Mutations in a nanobody designed against a SPOUT methyltransferase

The starting design was a 113-residue nanobody (VHH), modelled with all three CDR loops against a SPOUT methyltransferase from Peptostreptococcaceae. The target sequence may be one domain of that protein.

Target: MNITIYQKRINNELFKPLKTEYINRIKKYCNINIQNEIFSIQNKQYFIRISKKANTISSTDFADKISSILTSGYSNIVFLTGDIISSHDDFEISVTKLKTSYEMEIIMLLEQIYRAFKINNNEVYHK

Starting nanobody: EVQLVESGGGVVQPGGSLRLSCVASRIFGDYNQMAWYRQTPGNQRDWLATILGTGITKYADSVKGRFTVSRDNAKNTVYLQMNSLRPEDTALYYCRDNFYVYWGQGTLVTVSS

Here is the predicted structure of the unmutated complex.
Amino acid sequence: MNITIYQKRINNELFKPLKTEYINRIKKYCNINIQNEIFSIQNKQYFIRISKKANTISSTDFADKISSILTSGYSNIVFLTGDIISSHDDFEISVTKLKTSYEMEIIMLLEQIYRAFKINNNEVYHK
Amino acid sequence: EVQLVESGGGVVQPGGSLRLSCVASRIFGDYNQMAWYRQTPGNQRDWLATILGTGITKYADSVKGRFTVSRDNAKNTVYLQMNSLRPEDTALYYCRDNFYVYWGQGTLVTVSS
């Protein structure tokens, strides 16, 4: 299974170590990468838009959502952030109702992806 | 499990209108998102419109301005109002629950004189 996060370019070095840490944690469960532009991809993909236009989602429902995508025959989950353009979005969520920096939103998304894998594997994460 | 039943398809002349309905077996949740797709023979299903749990709507360029998606949560129903129909709108129309990735059986729309 592959997870791709499309994000706009970030020049703030303060977030890089934290992004790397969560990416390394997630790599224990799946292939994950971050890209700046959408390229044509051939395998079945599920597009999730991260925006303030949609409702927030609980961590347990997010974990259930990731599991449901896999059981529906998708091999690729694609998170679209910022103003990245796609042909359509399959699902759309907000990470938080609070205004945050874009960089913090990416960190929160990564943490929630990691938490979802911990939940789906019945592992403890920050009691 | 969510079951989805589409209705309202039929035969209509070019320039005509139809309203499709999609009734869900369970109450929509706060972040439930419903979408309309269509399919012609030999092709994959094409996305048309989405309505978010917040009520915000999104449309494919091919139908923007002609189609309107709406929802009545009290009836567990999503609608697709299709105006200014064209022969190329002839297809099998599906609704989809985007959270659980469930599909209806589809309702046929034929636009011909």

Residues were numbered sequentially along each chain, without an antibody numbering scheme. CDR1 lay against target N55, I57, D61, F91 and E92. CDR2 covered the target's K53–N55 loop and reached D89 and E92, while CDR3 met target Y46, K65, S72, Y74, D90 and F91.

All structures and effects came from computational prediction, and none was measured. Each trial mutated the nanobody and was compared with the baseline, the best design up to that point.

Trial 1 made L52->T in CDR2, which sharply lowered predicted affinity. L52 had packed against target E92, and the variant could not be placed reliably on the target. The shorter, more polar threonine probably could not cover the same surface.

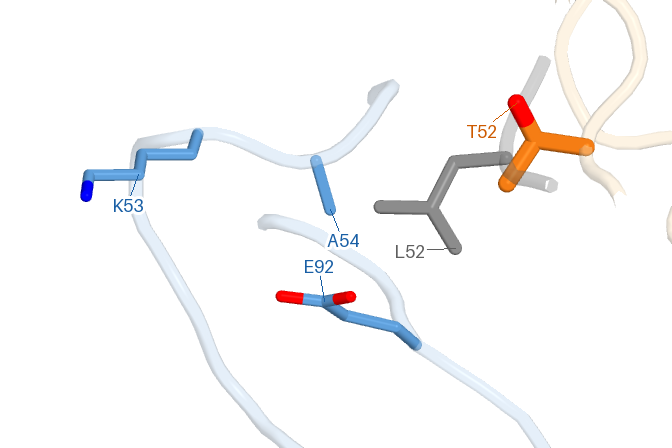
L52->T near target K53, A54 and E92, with the old side chain gray, the new one orange and target residues blue. Dashes in these pictures mark polar contacts in a single prediction; the text follows the consensus of the predictions, so the two can differ.

According to the prediction, the D30->L/R96->A variant of trial 2 bound far worse than the baseline. In CDR1, the backbone of D30 had hydrogen-bonded to target N55. In CDR3, R96 had hydrogen-bonded to target Y74 and formed a salt bridge with D90. No dependable binding mode remained. Alanine can make neither arginine interaction, although the two mutations were not separated.

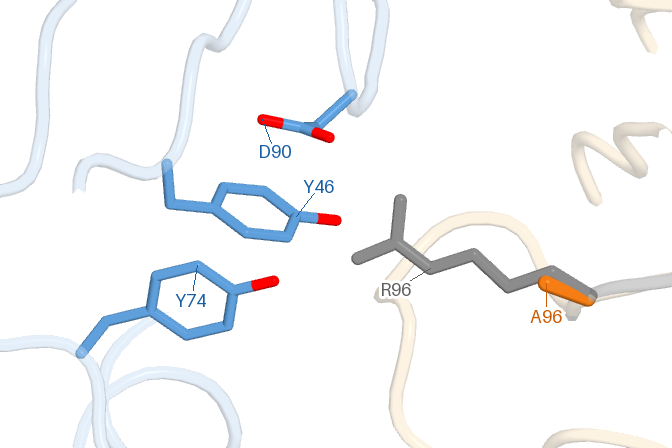
R96->A, overlaid on the baseline pose, near target Y46, Y74 and D90.

As a result of T54->S/F99->I in trial 3, predicted affinity fell steeply. T54 in CDR2 had hydrogen-bonded to the backbone of target K53 and rested on A54 and N55. F99 in CDR3 had packed against target K65 and F91, with its backbone bonded to K65. The variant's position was uncertain. Both replacements removed nonpolar surface, so either could have loosened the fit.

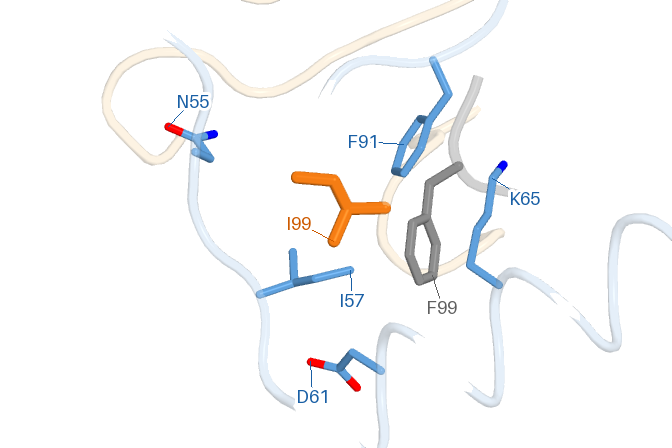
F99->I among target N55, I57, D61, K65 and F91.

Trial 4 introduced N98->K/F99->W in CDR3 and greatly reduced predicted affinity. N98 had bonded through its backbone to target Y46 and K65, and had also packed on D90 and bonded to its backbone. No convincing complex emerged. Two larger side chains may have crowded this closely fitted stretch.

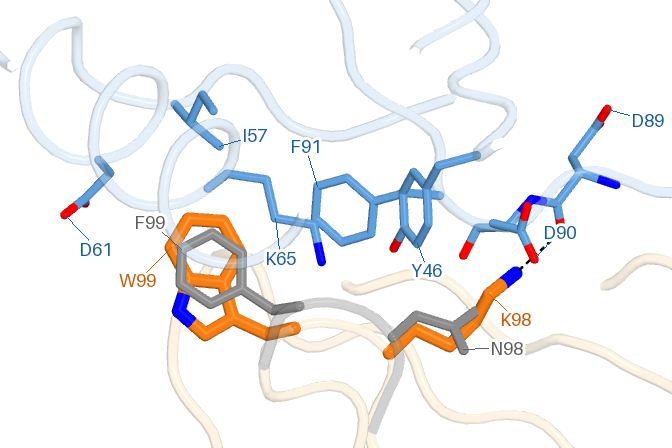
N98->K/F99->W near target Y46, I57, D61, K65, D89, D90 and F91.

In trial 5, the D30->K/Y31->N variant was predicted to bind better, and it became the baseline. K30 kept the backbone hydrogen bond to target N55. Like the tyrosine, N31 packed on target I57 and hydrogen-bonded to D61, but it no longer packed against D61. Exchanging a negative charge for a positive one near this acidic residue plausibly helped, though neither mutation was tested alone.

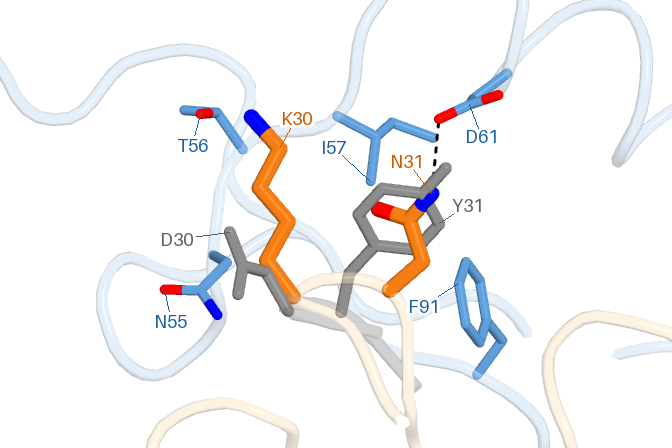
D30->K/Y31->N beside target N55, T56, I57, D61 and F91.

With K30->I/F99->L in trial 6, predicted affinity dropped far below the baseline. K30 had supplied the backbone bond to target N55, while F99 had packed against D61, K65 and F91 and bonded through its backbone to K65 and S68. The model found no reliable placement. Losing the charge, the flat aromatic ring or both could have been responsible.

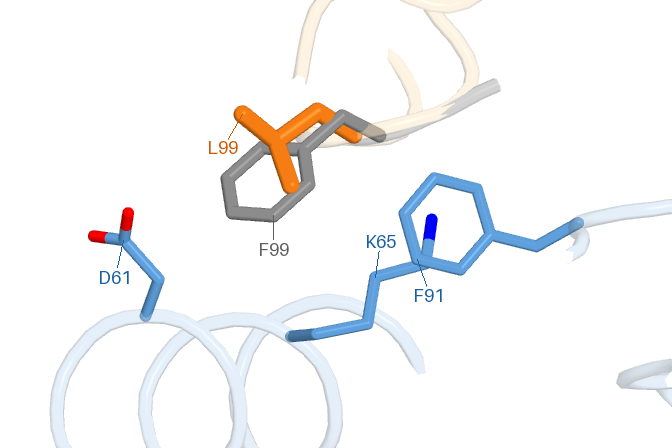
F99->L next to target D61, K65 and F91.

Trial 7 made Y100->A in CDR3, at a large cost in predicted affinity. Y100 had only grazed target K65 and S72, yet the variant had no well-defined binding mode. Such light contacts did not explain the loss. The tyrosine may have supported the shape of the loop.

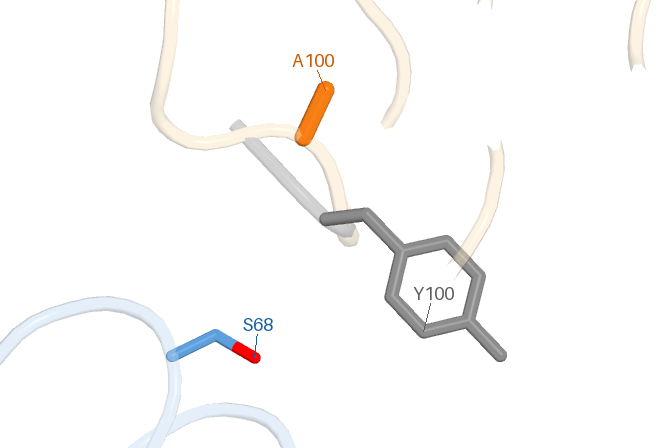
Y100->A with target S68 nearby.

According to the prediction, the G29->T variant of trial 8 bound about as well as the baseline, which was left unchanged. Neither residue at this CDR1 position made lasting contact with the target, consistent with a site outside the interface.

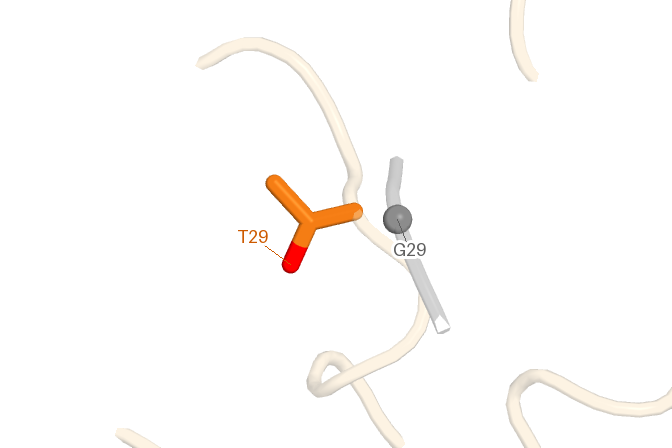
G29->T, with no target residue close enough to be drawn.

As a result of G53->P/F99->W in trial 9, predicted affinity decreased. P53 in CDR2 brushed target N55, as the glycine had. W99 kept the packing on target D61, K65 and F91 and the backbone bond to K65, but lost that to S68. Binder T54 lost its hold on target K53, A54 and N55. The rigid proline may have displaced its neighbour, although a cost from tryptophan could not be excluded.

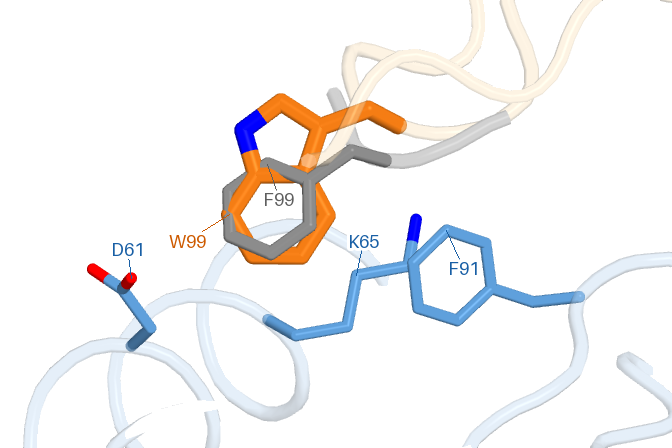
F99->W against target D61, K65 and F91.

Trial 10 combined K30->T/N98->M and lowered predicted affinity. The backbone bonds from position 30 to target N55 and from position 98 to Y46 and K65 survived. M98 still packed on target D90, but without an amide side chain it no longer bonded to the D90 backbone. That loss, or removal of the lysine's charge, may have accounted for the decline.

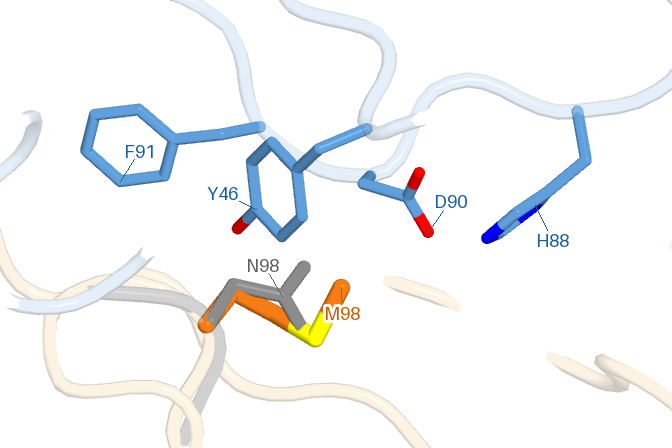
N98->M near target Y46, H88, D90 and F91.

The N31->G variant of trial 11 was predicted to bind better than the baseline and replaced it. G31 gave up the asparagine's hydrogen bond to target D61 and made only slight contact with N55 and I57. Binder K30 exchanged its bond to N55 for packing on D61, and binder T54 gained packing on target K53. The gain therefore appeared indirect, with glycine perhaps letting the lysine settle against the acidic residue.

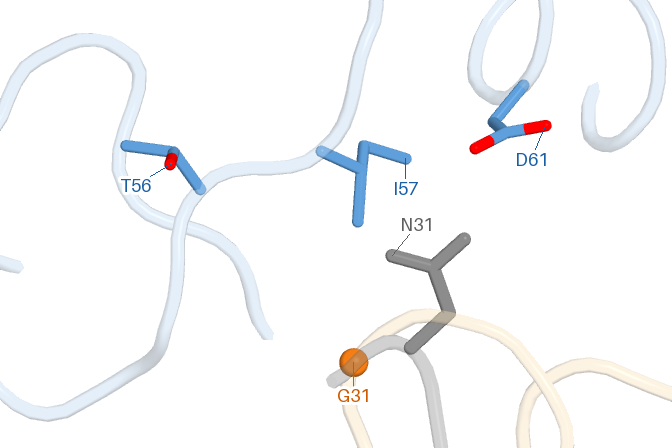
N31->G beside target T56, I57 and D61.

With L52->M/G53->S in trial 12, predicted affinity decreased greatly. L52 had packed against target K53 and E92, and G53 had lightly touched N55. The variant could not be positioned with confidence. A more flexible side chain at 52 or an added one at 53 may have upset the fit of CDR2.

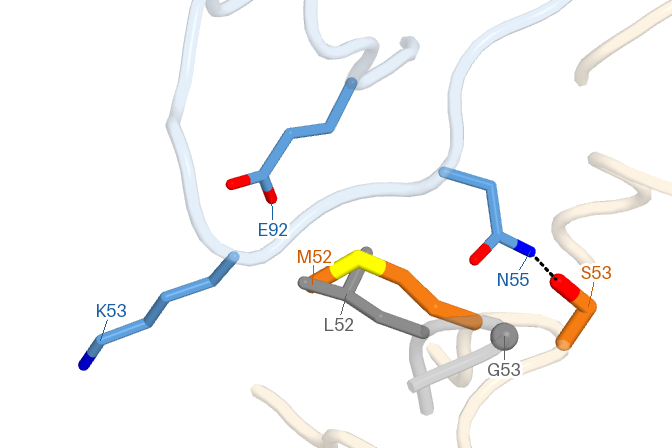
L52->M/G53->S near target K53, N55 and E92.

Trial 13 made F99->E, which severely reduced predicted affinity. The phenylalanine had packed on target K65 and F91, and no credible complex formed without it. Although glutamate could in principle pair with K65, it probably suited this site poorly, lacking a ring to set against F91 and bringing negative charge near target D61.

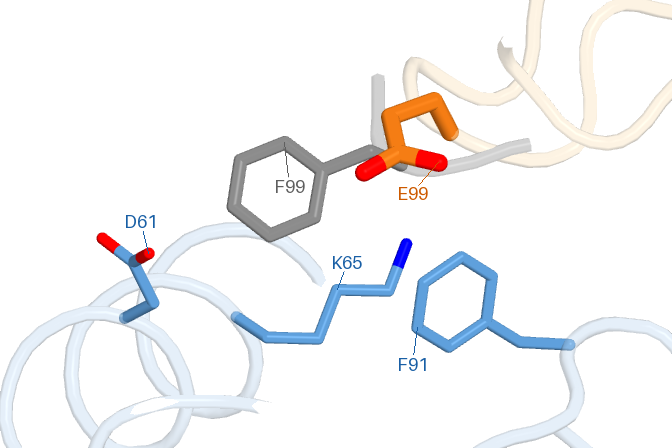
F99->E among target D61, K65 and F91.

According to the prediction, the V101->D variant of trial 14 bound better, and it was carried forward. V101 in CDR3 had packed on target S72. D101 instead packed against and hydrogen-bonded to target Y46, and formed a salt bridge with K65. Binder R96 gained hydrogen bonds to target Y46 and the D90 backbone, and F99 regained packing on D61. Here a carboxylate appeared to complement the target's lysine and tyrosine while leaving the phenylalanine in place.

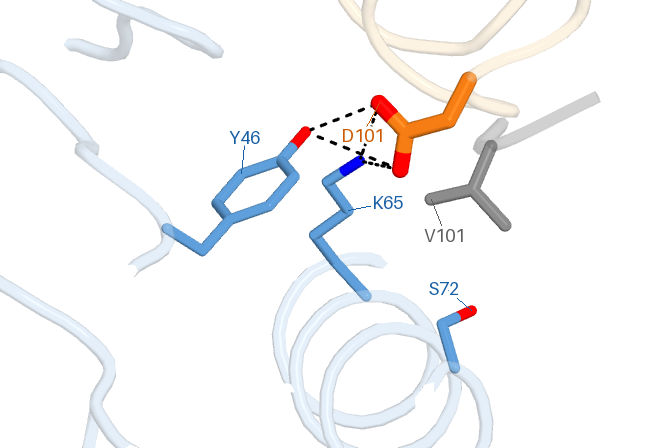
V101->D near target Y46, K65 and S72.

As a result of G29->T/G31->Q in trial 15, predicted affinity increased, and both mutations entered the baseline. T29 stayed clear of the target. Where glycine had scarcely reached the surface, Q31 hydrogen-bonded to the backbone of target T56 and packed on I57 and F91. Since G29->T alone had been neutral in an earlier background, the glutamine was the likely source of the gain.

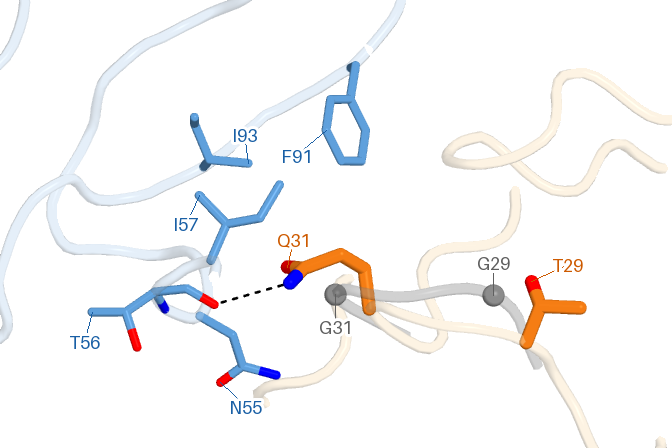
G29->T/G31->Q with target N55, T56, I57, F91 and I93.

Trial 16 made G53->T and sharply lowered predicted affinity. T53 packed on target N55, which glycine had only skimmed, but binder T54 lost its own packing there. Framework W47 gained contact with target H88. These shifts did not fully explain so large a loss, though CDR2 may have needed glycine's small size or backbone freedom.

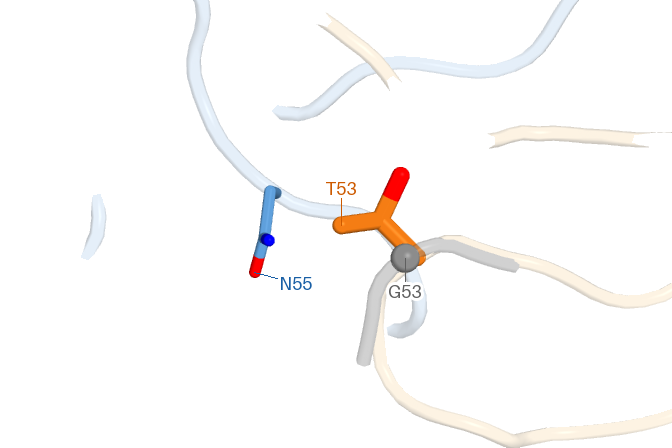
G53->T next to target N55.

In trial 17, the Q31->I/R96->N variant was predicted to bind far worse than the baseline, and its placement was unreliable. Isoleucine could not reproduce the glutamine's hydrogen bond to target T56. Asparagine was uncharged and probably too short to bridge target Y46 and D90 as R96 had. Their separate effects were unresolved.

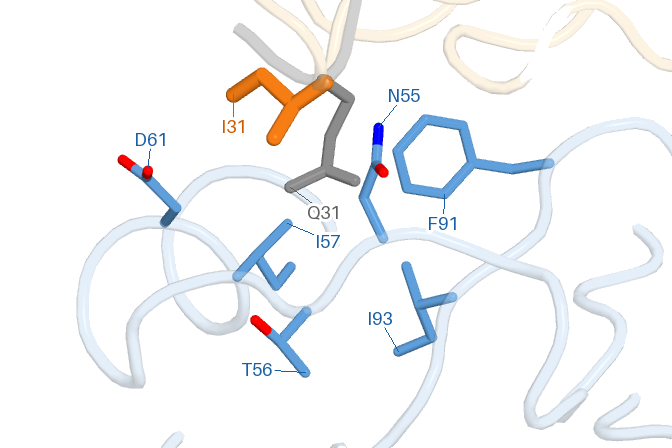
Q31->I among target N55, T56, I57, D61, F91 and I93.

The best design overall came from trial 15 and carried G29->T/D30->K/Y31->Q/V101->D relative to the start. It was predicted to bind far better than the starting design, through a confidently modelled interface in which K30 formed a salt bridge with target D61.

Final nanobody: EVQLVESGGGVVQPGGSLRLSCVASRIFTKQNQMAWYRQTPGNQRDWLATILGTGITKYADSVKGRFTVSRDNAKNTVYLQMNSLRPEDTALYYCRDNFYDYWGQGTLVTVSS

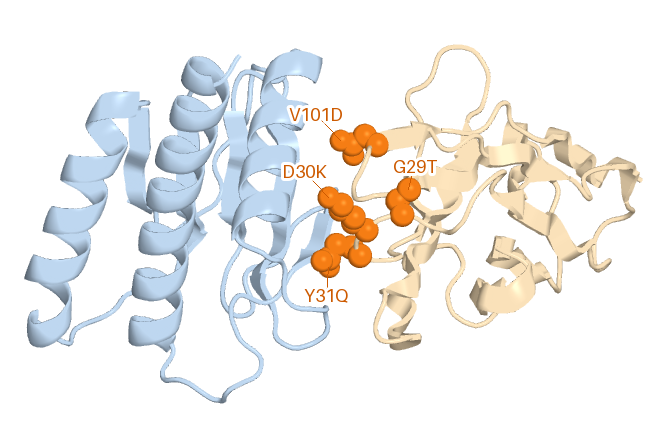
The final complex, with the target pale blue, the binder pale orange and side chains that differ from the start as orange spheres.

For this target, the predictions favored complementary charges around an aromatic contact. Binder F99 packed against target D61, K65 and F91, flanked by K30 pairing with D61 and D101 meeting K65 and Y46. Position 31 did best with a glutamine that reached the target's T56 backbone while covering I57 and F91. Binder R96 linked target Y46 and D90, and N98 held Y46 and K65 through its backbone, although both were changed only alongside other residues. In CDR2, the favored arrangement was a hydrophobic L52, an unencumbered G53 and a hydrogen-bonding T54 against the target's K53–N55 loop. Binder Q33 and K58 also contacted target F91, E92 and D89 between them, but were never varied.

The predictions argued against a short polar residue at binder position 52, a side chain at 53, an acid at 99 and trimming Y100 to alanine. Every variant that replaced F99 or R96 fared worse, mostly in paired mutations, while position 29 tolerated threonine.